# Mutating a minibinder against a DUF1579 domain-containing protein

Target, a DUF1579 domain-containing protein: MTILRALALSLALSVPTAAQVPPSPASRAAGVTQLNTSFHGRWVGQLEYRDFQTNAQTFLPTWLAMTPSADGNAVTLDYIYDDGPAKTVRERETLAFTVASAGGMTASVTSDRDHTSETYAVAGLEEFRKLGRGVLTLTGPGRENDKPVDVRITLTMRRNLFTWRKETRPSGGTEEFKFRDAYTFTRSEPPAL

Starting binder: MSEEQEKREKEYLSKLLKLYVYADQHGMTKTAQEIRAAYIAVLAGRAEPDPEKLKELEEKLKQ

Modelled complex:
Amino acid sequence: MTILRALALSLALSVPTAAQVPPSPASRAAGVTQLNTSFHGRWVGQLEYRDFQTNAQTFLPTWLAMTPSADGNAVTLDYIYDDGPAKTVRERETLAFTVASAGGMTASVTSDRDHTSETYAVAGLEEFRKLGRGVLTLTGPGRENDKPVDVRITLTMRRNLFTWRKETRPSGGTEEFKFRDAYTFTRSEPPAL
Amino acid sequence: MSEEQEKREKEYLSKLLKLYVYADQHGMTKTAQEIRAAYIAVLAGRAEPDPEKLKELEEKLKQ
Repeated sequence: MTILRALALSLALSVPTAAQVPPSPASRAAGVTQLNTSFHGRWVGQLEYRDFQTNAQTFLPTWLAMTPSADGNAVTLDYIYDDGPAKTVRERETLAFTVASAGGMTASVTSDRDHTSETYAVAGLEEFRKLGRGVLTLTGPGRENDKPVDVRITLTMRRNLFTWRKETRPSGGTEEFKFRDAYTFTRSEPPAL
Repeated sequence: MSEEQEKREKEYLSKLLKLYVYADQHGMTKTAQEIRAAYIAVLAGRAEPDPEKLKELEEKLKQ
């Protein structure tokens, strides 16, 4: 089993932030989530996961490039994994935020490989909007081995720390959330003051 | 690199990242920068895993 099949990476869908013309560039600089303030540049770190077949804790060195959209409400995540000698695996995901019809915020995570998307309710955005930093909690339905699950993602963004921790449980909410995978990244450039 | 050597390097890097998260989240900026520098050096192949360095960094986090 490849690392990609055992990880939450297979849970995202692809929604390219392709070449749609944004309205005014000036109005887009202050987007609702201000992702362009922090979600940019190059990062290094690791993916932690449990191997699906052996249940062993595994760590995979990972590089990440973040490209925010002009309106600051989406970011393209280009992952590069070190999957052994002479084997480099590349993945692209898009994290995008939109205002739900009920007035709340939703986040979608899409994967180019799987052409799939999962959508989550967002908590913690009020503090996040001020600096493009803080802690967000994303919750919603997902799939795991073709079975429905409840998903909880905790995202932390600080000046030089980005983490993304995914937990799941069988749909219905009766069990405790269990760890599935986590990214931990620091910027690959010298630290900013 | 042998499979055993690769495993040791991955474990060392993982431990450094855990220390980095702790230092950064507790506002220990200077120590966080030291851990990050050590992490990047090993990742780039400019240094080898160093258990004594890891222990020194752990002690600094107890400050």

All structures and effects on binding described here are computed predictions, not measurements.

## p.Glu6His + p.Lys10Glu

Where p.Glu6His + p.Lys10Glu is made, the binder's predicted affinity slips. In binder helix 1, Glu6 sits near the like-charged target Asp82. His6 instead hydrogen-bonds to it and rests against target Gly84 and Pro85. Position 10 still touches target Pro61, while binder Gln25 loses target Leu161. The charge reversal at 10 may outweigh the new contacts, but the mutations cannot be separated. The starting design remains the parent.

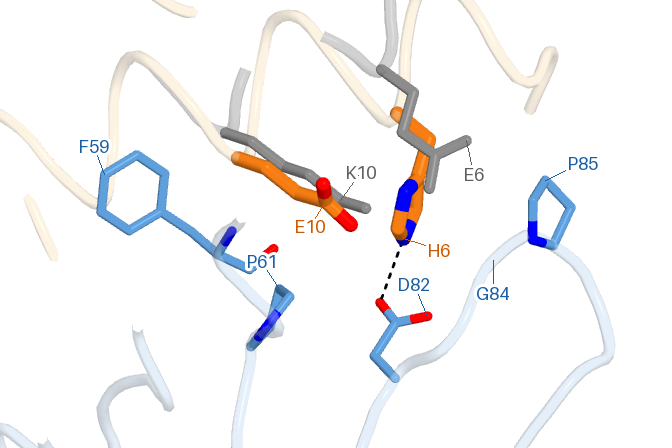
p.Glu6His + p.Lys10Glu, with old side chains gray, new ones orange, and target residues including Pro61, Asp82 and Pro85 blue. Each close-up shows one of several predicted models, with close polar atoms joined by dashes; some don't hold up in repeat predictions, and the text doesn't count them.

## p.Tyr39Phe

In the binder, p.Tyr39Phe is expected to lower affinity. This helix 2 ring still lies against target Val44 and Gly45, but without its hydroxyl it cannot hydrogen-bond to the Gly45 backbone. Perhaps a bulky ring suits this spot only when it makes that bond. The parent stands.

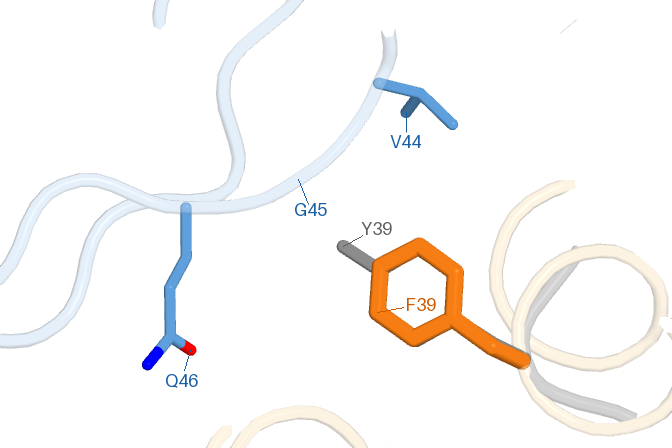
p.Tyr39Phe beside target Val44, Gly45 and Gln46.

## p.Tyr20Lys + p.Ile40Glu

If p.Tyr20Lys + p.Ile40Glu is made, binding is predicted to be far poorer. In the parent, Tyr20 of helix 1 contacts target Leu161 and Thr186, hydrogen-bonding to Thr186 and the Asn160 backbone. Ile40 of helix 2 only grazes target Val44, Arg187 and Ser188. The candidate cannot be placed reliably and is dropped. Burying a charge in place of the ring could be costly, though either mutation may be responsible.

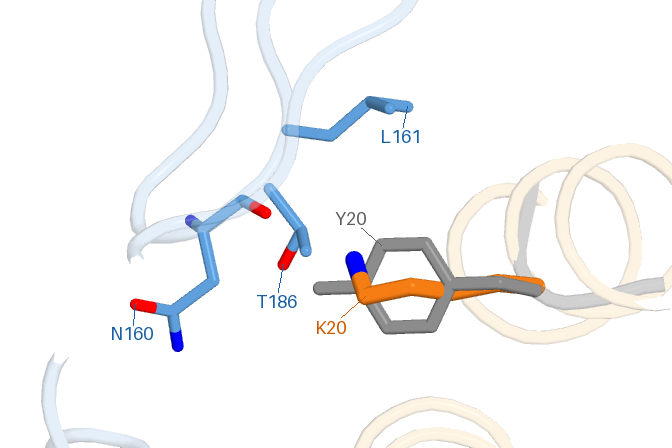
p.Tyr20Lys laid onto the parent's pose, near target Asn160, Leu161 and Thr186.

## p.Glu6Arg

The p.Glu6Arg variant gains a great deal of predicted affinity. Binder Arg6 leans on target Pro85, and a positive side chain replaces the carboxylate that faced target Asp82. Relief of that repulsion is a plausible cause. This candidate becomes the parent.

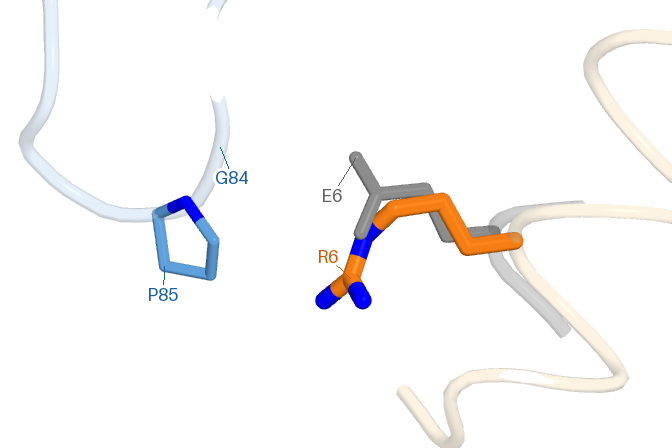
p.Glu6Arg beside target Gly84 and Pro85.

## p.Tyr39Ile

With the parent as the baseline, p.Tyr39Ile raises computed affinity. Isoleucine gives up the hydrogen bond to target Gly45 and only brushes Val44 and Thr186, so its own contacts hardly explain the gain. Elsewhere, binder Lys10 gains a hydrogen bond to the target Phe59 backbone, binder Leu13 meets target Pro61, and binder Tyr20 settles against target Asn160. Removing the ring, which phenylalanine retains, may let helix 1 seat better. The mutation is carried forward.

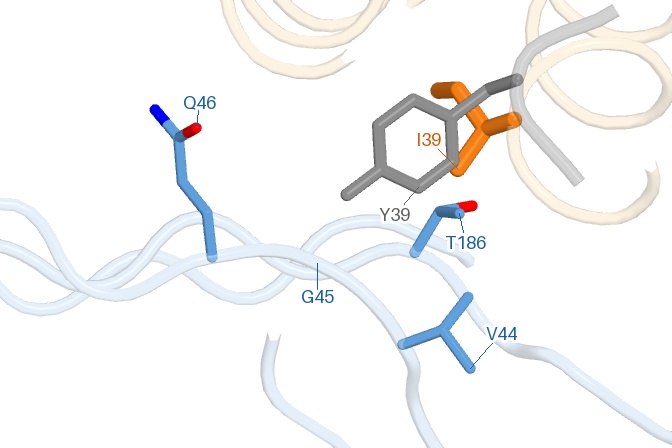
p.Tyr39Ile with target Val44, Gly45 and Thr186.

## p.Leu13His

The mutation p.Leu13His is predicted to make the binder less potent than its parent. In helix 1, His13 keeps leucine's contact with target Pro61 and adds packing and a backbone hydrogen bond at target Gly45. Stripping water from a polar ring may cost more than that bond returns. Leu13 stays.

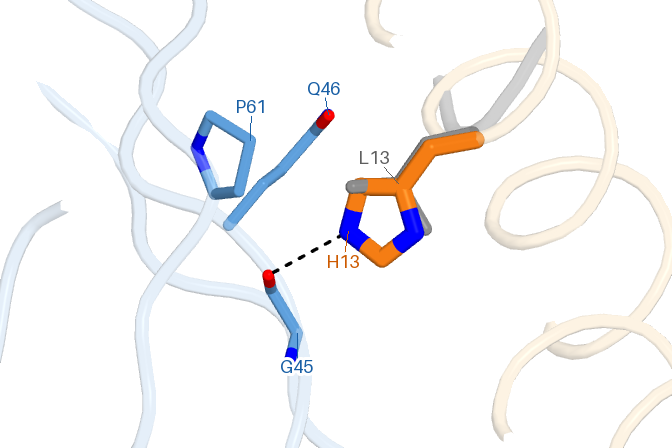
p.Leu13His near target Gly45, Gln46 and Pro61.

## p.Arg6Thr + p.Ser14Val

With p.Arg6Thr + p.Ser14Val, modelled affinity falls sharply. Binder Thr6 loses target Pro85 and finds no lasting partner. Further along helix 1, Val14 still touches target Phe59 but cannot reproduce serine's hydrogen bond to target Gln46. Either loss could matter, and neither mutation is kept.

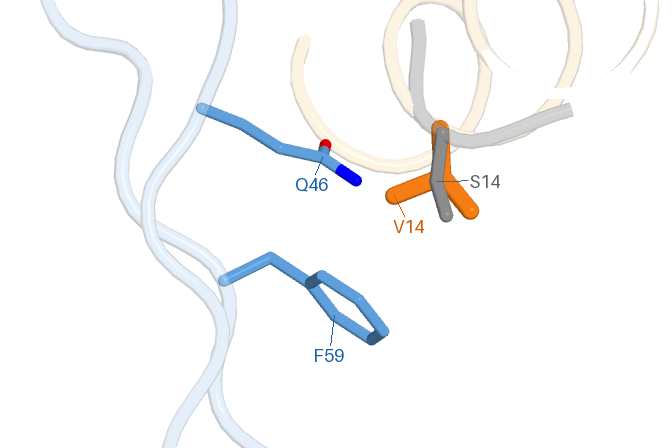
p.Ser14Val beside target Gln46 and Phe59.

## p.Arg36Tyr

Introducing p.Arg36Tyr is expected to lower affinity severely. From helix 2, the parent's Arg36 lies against target Thr186 and hydrogen-bonds to the Arg187 backbone. The candidate has no dependable bound arrangement, so one can only infer that a rigid ring fails to replace arginine's flexible reach and hydrogen-bond donors. Arg36 is retained.

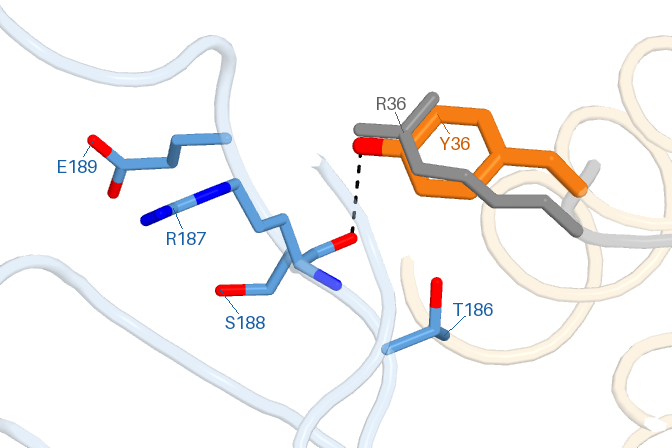
p.Arg36Tyr alongside target Thr186 through Glu189.

## p.Lys10Thr

If p.Lys10Thr is made, predicted binding is comparable. Binder Thr10 keeps target Pro61 but loses the hydrogen bond to the Phe59 backbone. Meanwhile binder Arg6 trades target Pro85 for packing and a backbone hydrogen bond at Asp82, which may compensate. The parent is unchanged.

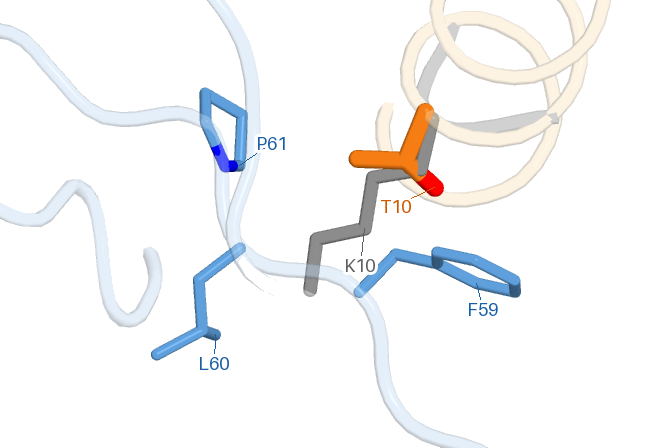
p.Lys10Thr with target Phe59, Leu60 and Pro61.

## p.Ile40Tyr

The p.Ile40Tyr variant roughly keeps its computed affinity. Binder Ile40 touches target Ser188, and tyrosine adds target Val44 and a hydrogen bond to the Arg187 backbone. Binder Lys10 also gains packing against target Phe59. The contacts do not explain why these additions bring no benefit. Ile40 stays.

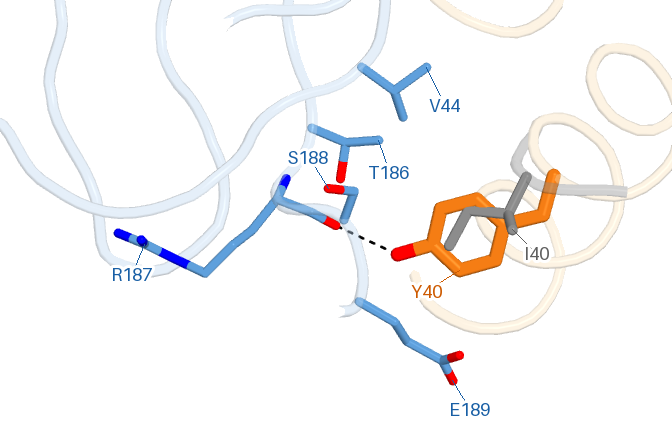
p.Ile40Tyr near target Val44, Arg187 and Ser188.

## p.Tyr20Ile + p.Asp24Glu

Against the parent, p.Tyr20Ile + p.Asp24Glu holds predicted affinity near baseline. Binder Ile20 retains only packing against target Thr186, losing both of tyrosine's hydrogen bonds. One turn along, Glu24 loses aspartate's salt bridge to target Arg158, keeps the backbone hydrogen bond to it and the Leu161 contact, and adds Asn160. Binder Gln25 also leaves target Leu161, and binder Arg36 loses its bond to target Arg187.

The contacts alone would suggest a setback, so these polar interactions seem dispensable, at least in this combination. The pair is not adopted.

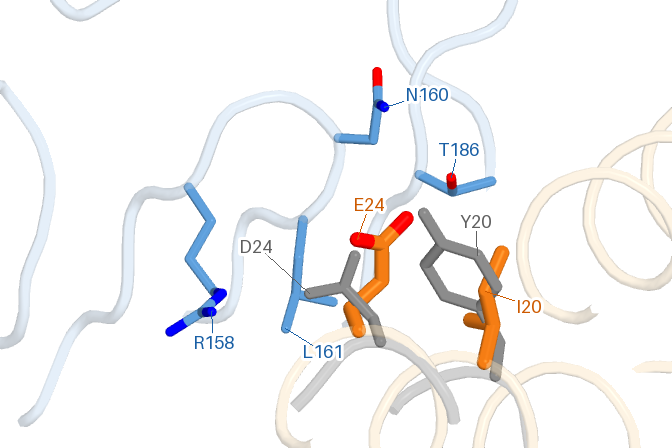
p.Tyr20Ile + p.Asp24Glu with target Arg158, Asn160, Leu161 and Thr186.

## p.Gln25Leu + p.Val42Leu

Together, p.Gln25Leu + p.Val42Leu are predicted to render the binder more potent. In helix 1, Leu25 keeps glutamine's contact with target Leu161 and adds Arg158, whose aliphatic stem should suit a nonpolar neighbour. Position 42 in helix 2 has no persistent target contact before or after. Leu25 offers the more visible explanation, but Leu42 could help by stabilizing the helix. Both enter the parent.

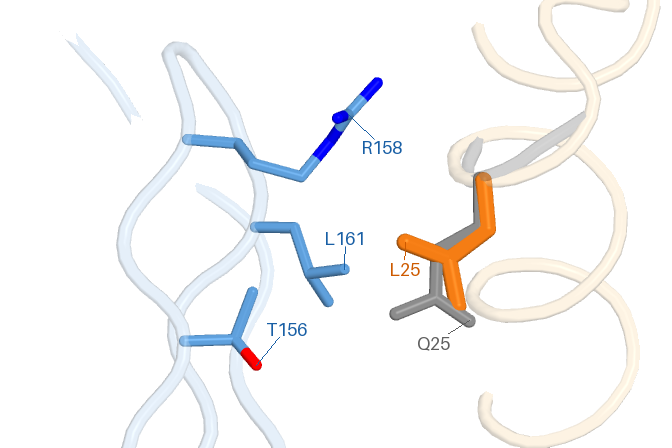
p.Gln25Leu beside target Thr156, Arg158 and Leu161.

## p.Ile40Val

Where p.Ile40Val is made, modelled affinity is essentially preserved. Valine is one carbon smaller yet still reaches target Ser188, suggesting, as tyrosine does, that size matters little here. The parent keeps Ile40.

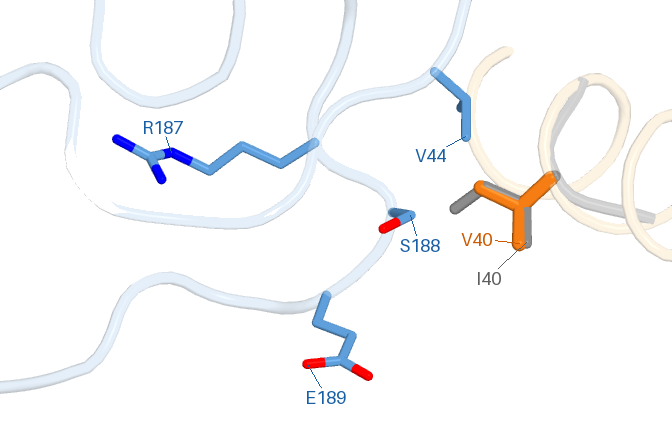
p.Ile40Val near target Val44, Arg187 and Ser188.

## p.Leu17Gly + p.Leu25Lys

The pair p.Leu17Gly + p.Leu25Lys is expected to weaken binding greatly. In the parent's helix 1, Leu17 covers target Gly45, Gln46 and Thr184, while Leu25 meets target Arg158 and Leu161. Glycine removes a side chain and tends to loosen helices, and lysine would bring a positive charge toward Arg158. Both are plausible causes, but the candidate's placement is too uncertain to read contacts from. It is discarded.

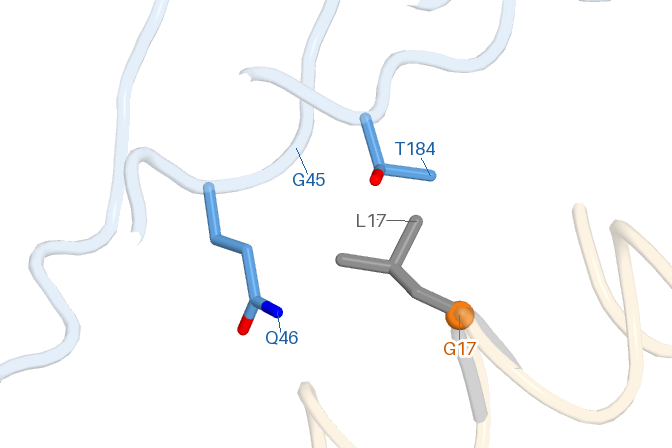
p.Leu17Gly laid onto the parent's pose, beside target Gly45, Gln46 and Thr184.

## p.Leu43Met

With p.Leu43Met, binding is predicted to be much the same. Leu43 in binder helix 2 sits against target Val44 and Trp63. Methionine keeps both and extends to Gly45 and Pro61, but ordering its more flexible chain may offset the extra contact. Leu43 remains.

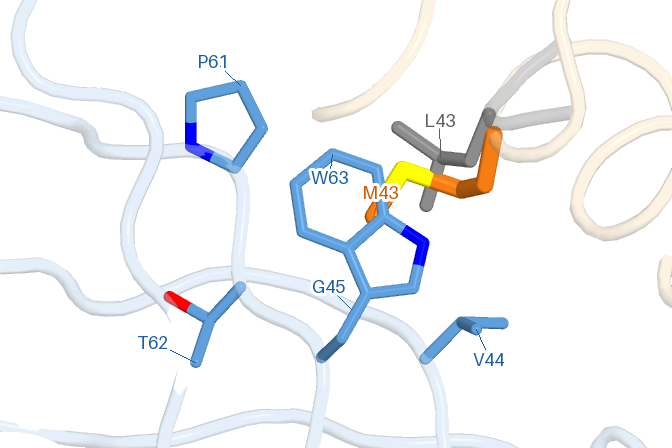
p.Leu43Met with target Val44, Gly45, Pro61 and Trp63.

## The final design and what the target favors

The best design carries p.Glu6Arg + p.Gln25Leu + p.Tyr39Ile + p.Val42Leu. Its interface is confidently modelled, and it is predicted to bind far better than the starting binder.

Final binder: MSEEQRKREKEYLSKLLKLYVYADLHGMTKTAQEIRAAIIALLAGRAEPDPEKLKELEEKLKQ

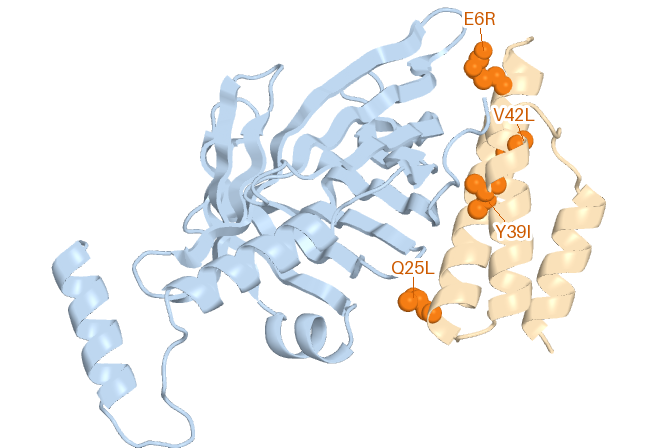
The final complex, with the target pale blue, the binder pale orange, and side chains that differ from the start as orange spheres.

On binder helix 1, the predictions favor arginine at 6, which in the final design forms a salt bridge with target Asp82. They favor nonpolar leucines at 13, against target Pro61, at 17, over target Gly45, Gln46 and Thr184, and at 25, against target Arg158 and Leu161. Binder Ser14 supplies a hydrogen bond to target Gln46. The evidence for 14, 17 and 25 comes only from paired mutations. Binder Tyr20 and Asp24 engage the target patch around Leu161, although isoleucine and glutamate together do about as well, as does threonine for binder Lys10.

On helix 2, they favor Arg36 reaching the target Arg187 backbone, isoleucine over an aromatic ring at 39, and leucine or methionine at 43 against target Val44 and Trp63. Position 40 accepts isoleucine, valine or tyrosine.

The predictions argue against glutamate at 6, histidine at 13, tyrosine at 36 and phenylalanine at 39. From paired mutations, they also caution against glutamate at 10 or 40, lysine at 20 or 25, glycine at 17, and threonine at 6 with valine at 14. Extra contacts alone do not reliably raise predicted affinity, so matching charge and shape appears to be the better guide.